Mutations in a minibinder against a DUF1667 domain-containing protein

Target, a DUF1667 domain-containing protein from Bacillota: MRELTCIRCPMGCVMSIEEKDGQFIVTGNTCPRGREYAVSEMTNPVRTFSVAVRVKGGDRGAVAVRVDGAVNKKYILPVADFARHMTLTAPVKEGQIIAENVLGSGANLIATAAVNGVER

Starting binder, 69 residues in four helices: SREELVELVLREMEAALEKAARQGPAAARAAFDEFRARFGDELLRELGFDVDDIREEFLHYANDIEEVQ

The site spanned strands, loops and helices of the target. Binder helix 1 and the end of helix 3 lay against target strand residues A52, R54 and A62 and the loop from G58 to G61. Binder helix 4 reached the target's N-terminal stretch (R2, L4, T5, I7), as well as target R47, V51 and a helical surface where nonpolar I76 and L77 lay between basic K73 and R84. Binder helix 2 touched a target loop at M11. All structures and outcomes here were computed from predicted complexes and their interfaces, not measured.

Trial 1. R29L+G48H made the binder less likely to bind than the starting design, by the model. In helix 2, binder R29 had hydrogen-bonded to the backbone of target M11, which a leucine side chain cannot do. Binder loop residue G48 had only grazed target R60, A62 and V63. The variant could not be placed reliably, so its contacts and the responsible mutation stayed unknown. Neither mutation was kept.

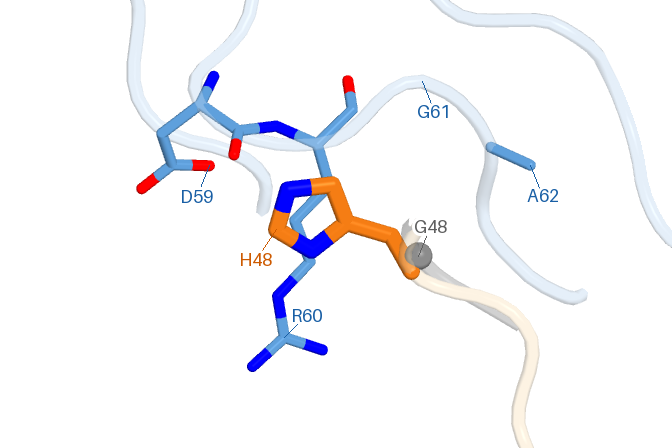
G48H laid onto the earlier design's pose near target D59, R60, G61 and A62, with the old side chain gray, the new one orange and target residues blue. The close-ups each come from a single predicted structure, whose polar contacts are dashed; the description keeps to bonds found in a majority of the models.

Trial 2. R55H+L59M+E67A, all in helix 4, left the modelled likelihood of binding about the same. Binder A67 gave up the glutamate's salt bridges to target R2 and K73, M59 lay against target I7 as the leucine had, and position 55 had no lasting contact in either form. Packing was both gained and lost elsewhere, and the gains may have offset the missing bridges. The starting design stayed in place.

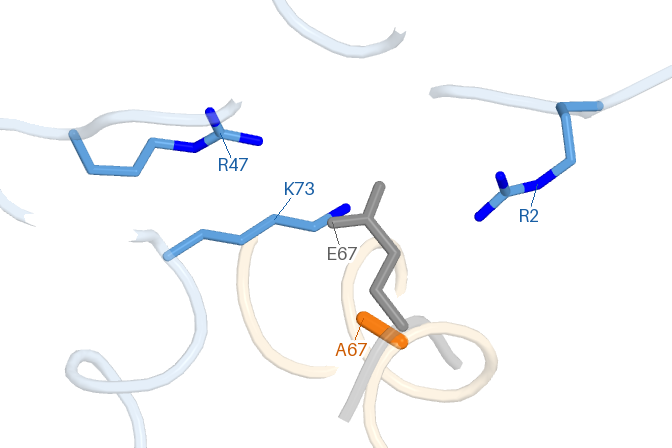
E67A with target R2, R47 and K73.

Trial 3. With L17T+Y61E+N63K, the model found binding about as likely as before. Binder T17 in helix 1 hydrogen-bonded to target R84. In helix 4, binder E61 still touched target L77 and replaced the tyrosine's hydrogen bond to R84 with a salt bridge, while binder K63 lost the asparagine's hold on target L4 and T5. The pose shifted, gains and losses apparently balanced, and nothing was carried forward.

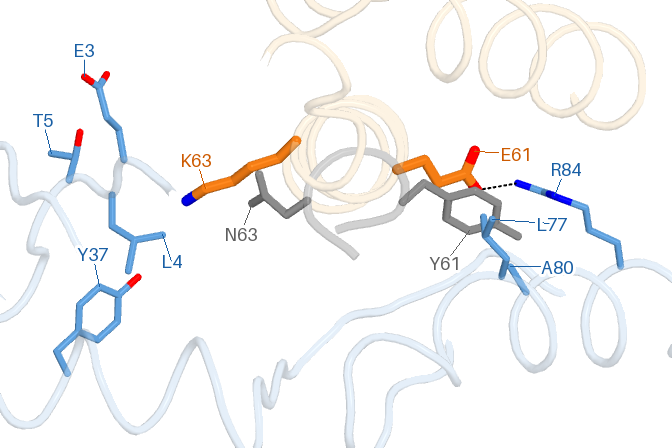
Y61E+N63K with target L4, T5, Y37, L77 and R84.

Trial 4. L10F+E57Q+H60D was more likely to bind, by the model. In helix 1, binder F10 kept the leucine's contacts with target A52 and R54 and added target V53 and A62, suggesting that the ring covered this strand surface more fully. Binder Q57 stayed on target V51, while the salt bridge to target R84 passed to binder E14. Binder position 60 moved from target I7 to I76. The credit could not be divided, and the triple mutant became the best design so far.

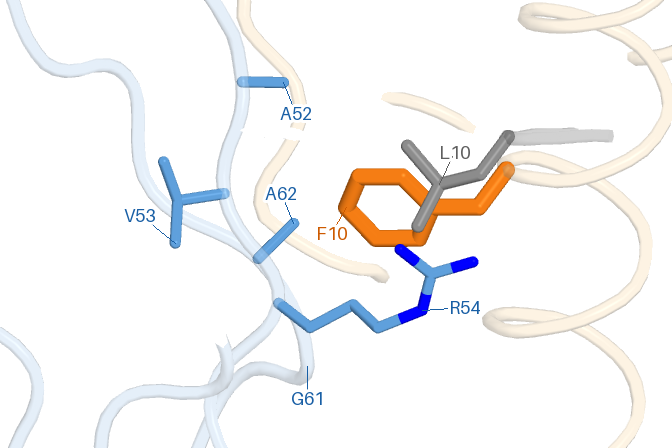
L10F with target A52, V53, R54, G61 and A62.

Trial 5. D53V+D64Y raised the predicted likelihood of binding. Both sat in helix 4. Binder V53 traded a hydrogen bond to target S50 for packing across target S50, V51 and A64. Binder D64 had by then rested only on target L77, whereas Y64 also reached target K73 and I76 and hydrogen-bonded to E41. A ring tipped with a hydroxyl plausibly suited this partly nonpolar, partly charged patch. Both mutations were kept.

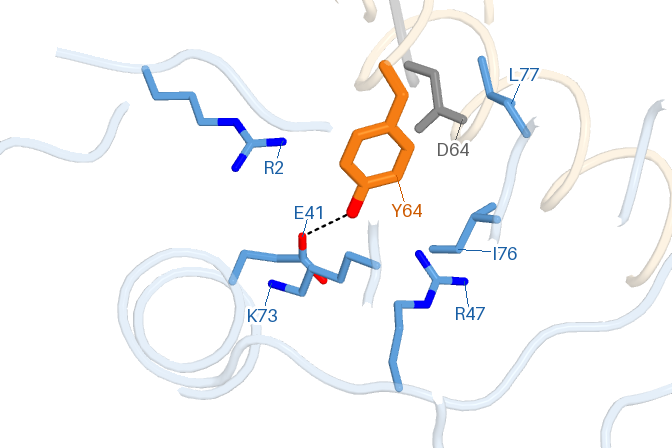
D64Y with target E41, R47, K73, I76 and L77.

Trial 6. V68I made binding neither more nor less likely in the model. Near the end of binder helix 4, the valine had touched target L77, and the slightly larger isoleucine reached target P78 too. The added contact brought no evident benefit, so valine stayed.

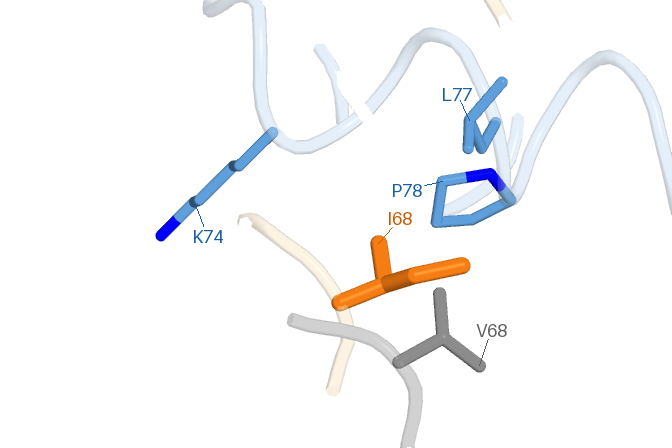
V68I with target K74, L77 and P78.

Trial 7. E7K+F10Y was far less likely to bind than the best design so far, by the model. Binder E7 had formed a salt bridge with target R54, and binder F10 had covered target A52, V53, R54 and A62. Lysine could have repelled the arginine, and the tyrosine hydroxyl could have been hard to bury, but no dependable pose emerged to support either idea. The pair was dropped.

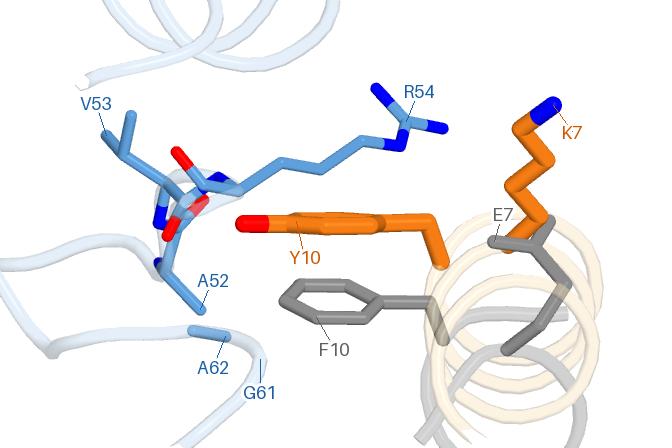
F10Y+E7K with target A52, V53, R54, G61 and A62.

Trial 8. F49M+Y64N lowered the modelled chance of binding. In the binder loop, M49 only brushed target A52 and A62, where the phenylalanine had packed. Binder N64 kept target L77 but lost K73, I76 and the hydrogen bond to E41. Losing either ring may have mattered, and a new bond from binder N63 to target Y37 did not make up the difference. Both aromatic residues were retained.

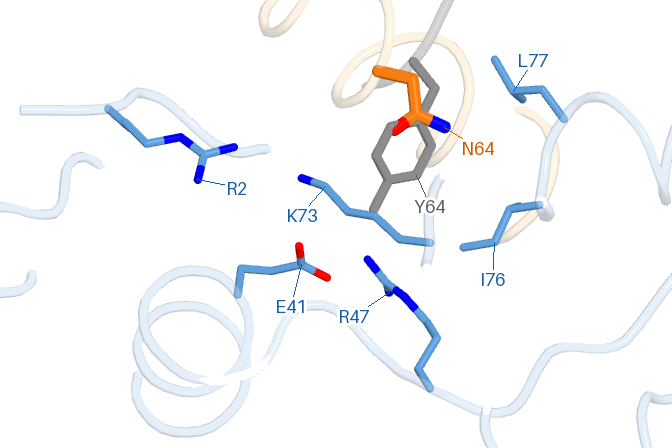
Y64N with target E41, R47, K73, I76 and L77.

Trial 9. After F10L+E46T+E56L, predicted binding was far less likely. Binder L10 touched only target R54, and T46 in helix 3 lost a faint contact with target R60. In helix 4, binder L56 lay against target I7, giving up the glutamate's salt bridge to target R47 and its packing on target F49. The missing ring and charge pair were both plausible causes, and the set was discarded.

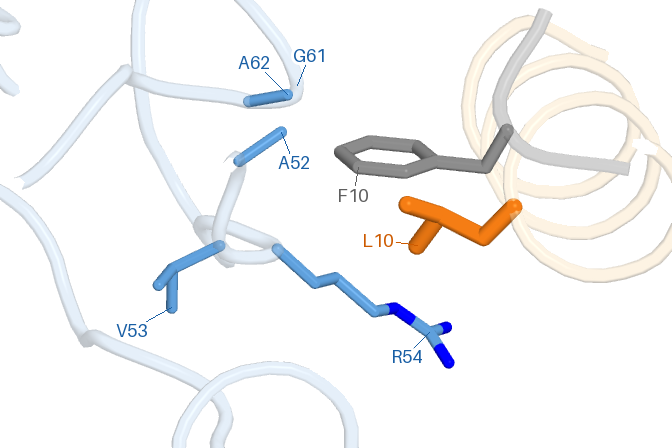
F10L with target A52, V53, R54, G61 and A62.

Trial 10. L47D left the design about as likely to bind, by the model. This residue of binder helix 3 hydrogen-bonded to target G61 and A62 backbone to backbone, before and after. That probably explained why so different a side chain was tolerated, although binder F49 lost its contact with target A52. Leucine stayed.

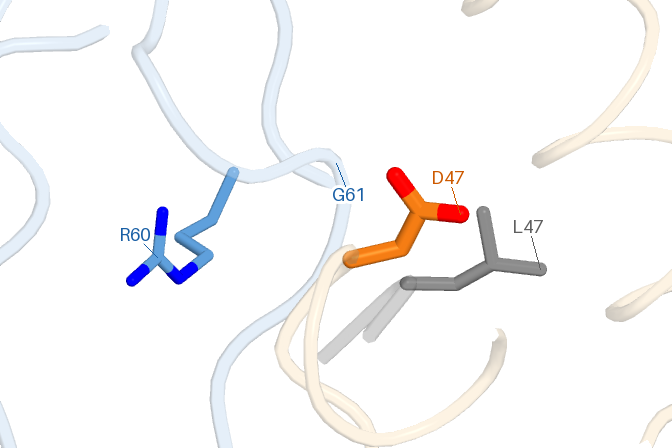
L47D with target R60 and G61.

Trial 11. For M13L+F58I, the model judged binding more likely. Neither position, in binder helices 1 and 4, held a steady target contact before or after. Elsewhere, binder P25 gained packing on target E3 and L4, binder R55 bonded to the backbone of target C9, and binder Y64 left target L77. Repacking within the binder may have adjusted how its helices met the target. Both mutations were carried forward.

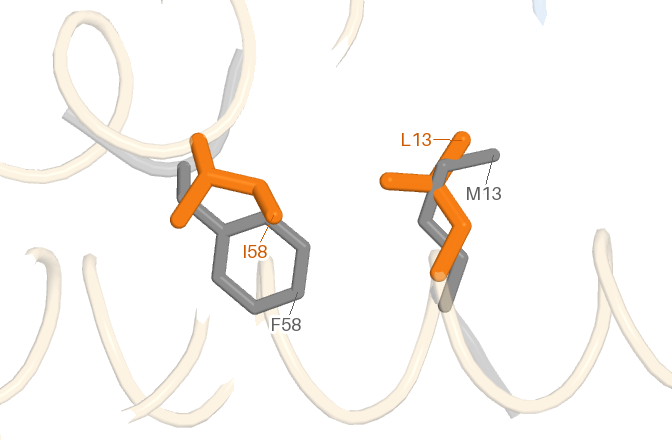
M13L+F58I, with no target residue close enough to be drawn.

Trial 12. E56Y+E67P made binding less likely in the prediction. Binder Y56 lay on target I7, losing the salt bridge to target R47, the packing on target F49 and the bond to the S50 backbone. Binder P67 lost target R2 and K73, and proline may also have disturbed the end of helix 4. Alanine had been tolerated at 67 in trial 2, so those lost contacts alone seemed a weaker explanation. Neither mutation was kept.

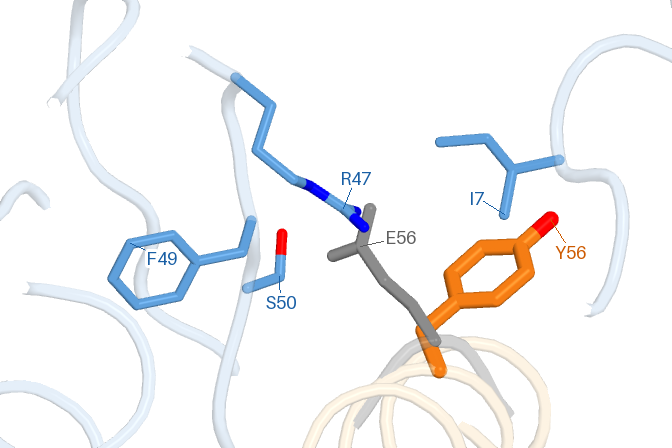
E56Y with target I7, R47, F49 and S50.

Trial 13. E4R alone made the design more likely to bind, by the model. Neither residue at this position in binder helix 1 had a lasting target contact, so the contacts did not explain the gain. The mutation joined the best design so far.

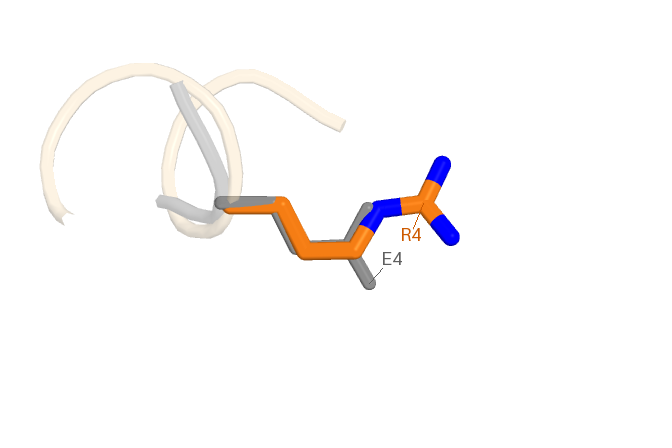
E4R, with no target residue near enough to be drawn.

Trial 14. P25M+R29T, both in helix 2, reduced the computed likelihood of binding. Binder P25 had lain along target E3, L4 and T5 with a backbone hydrogen bond to T5, whereas M25 merely touched T5. Binder R29 had bonded to the backbone of target P10 and M11 and rested on M11 and G12. Threonine, probably too short to reach, did none of this. Binder L17, E56 and Q57 also lost contacts, and the pair was set aside.

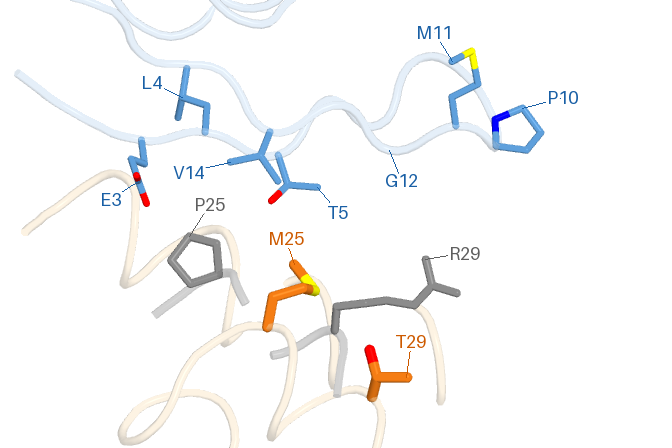
P25M+R29T with target E3, L4, T5, P10, M11 and G12.

Trial 15. L17A+E46S+E67D was far less likely to bind, by the model. Binder A17 lost the leucine's packing on target R84, but binder S46 still grazed target R60 and D67 kept the salt bridge to target K73. Farther away, binder P25, R29 and R55 lost interactions with target T5, M11 and I7, respectively. The local changes hardly explained so large a drop. None of the mutations was kept.

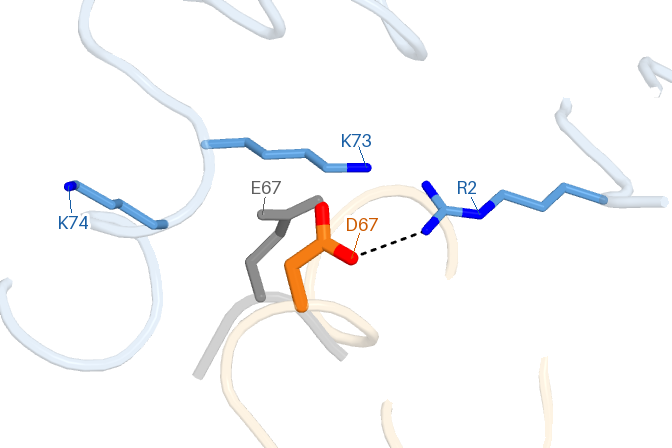
E67D with target R2, K73 and K74.

Trial 16. R29L+F49M+Q57H sharply lowered the predicted chance of binding. Binder L29 let go of the target loop from P10 to G12, while binder M49 still packed against target A52 and A62. Binder H57 kept target V51 and reached A80 but lost the bond to the A52 backbone. The salt bridge from binder E56 to target R47 also disappeared. Lost polar anchors were a plausible cause, and the set was dropped.

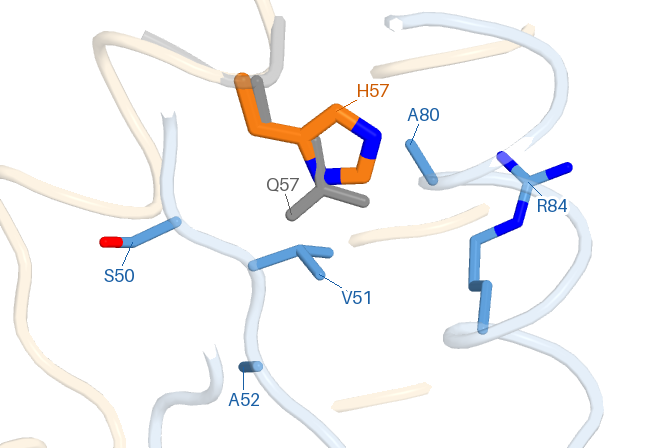
Q57H with target S50, V51, A52, A80 and R84.

Trial 17. With E56K+L59M+Y64T, binding became far less likely in the model. Binder K56 lost target R47, F49 and S50, perhaps because a positive charge now sat near the arginine. Binder M59 lost target T5 and I7, though methionine had been tolerated in trial 2. Binder T64 touched only target L77, where the tyrosine had hydrogen-bonded to target Y37, E41 and R47 and leaned on K73 and I76. These mutations were not kept.

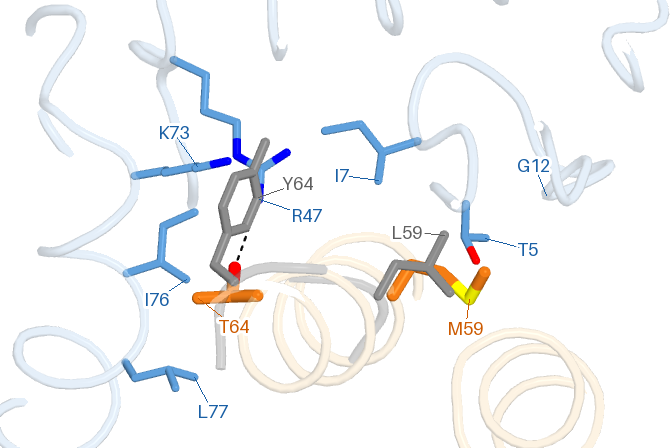
Y64T+L59M with target T5, I7, R47, K73, I76 and L77.

The best design overall came from trial 13 and carried E4R+L10F+M13L+D53V+E57Q+F58I+H60D+D64Y. By the model, it was far more likely to bind than the start, and its interface was predicted with confidence.

Final binder: SRERLVELVFRELEAALEKAARQGPAAARAAFDEFRARFGDELLRELGFDVDVIREQILDYANYIEEVQ

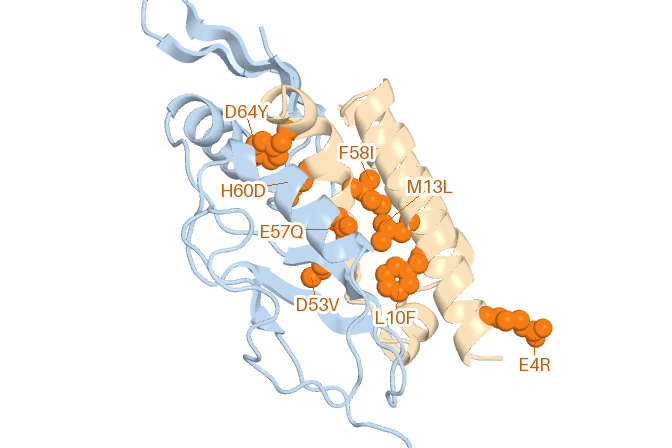
The whole final complex, with the target pale blue, the binder pale orange and side chains that differ from the start as orange spheres.

The predictions favored nonpolar cover for the target's strands: binder F10 over target A52, V53, R54 and A62, binder F49 on target A52 and A62, and binder V53 on target S50, V51 and A64. Against the target's helices they favored tyrosine at binder position 64, which could both pack and hydrogen-bond, with binder Y61, I65 and V68 around target L77. Most mutations came in groups, so these preferences were inferences.

The favored designs also paired acids with the target's basic residues, binder E7 with R54, E14 with R84, and E56 and D60 with R47. They held the target's backbone through long polar side chains at binder R29, R55 and Q57, and fitted a compact P25 against the target's N-terminal strand. Binder position 47, which bonded through its backbone, tolerated aspartate, and position 68 tolerated isoleucine. Mutations without direct contacts, E4R and the pair M13L+F58I, also improved predicted binding.

The predictions disfavored every variant that replaced binder R29, E56, F10 or Y64. They argued for avoiding lysine opposite target R54 or R47, a smaller or hydroxyl-bearing side chain in place of F10, a small polar one in place of Y64, and anything at binder position 29 unable to hydrogen-bond to the target loop around M11.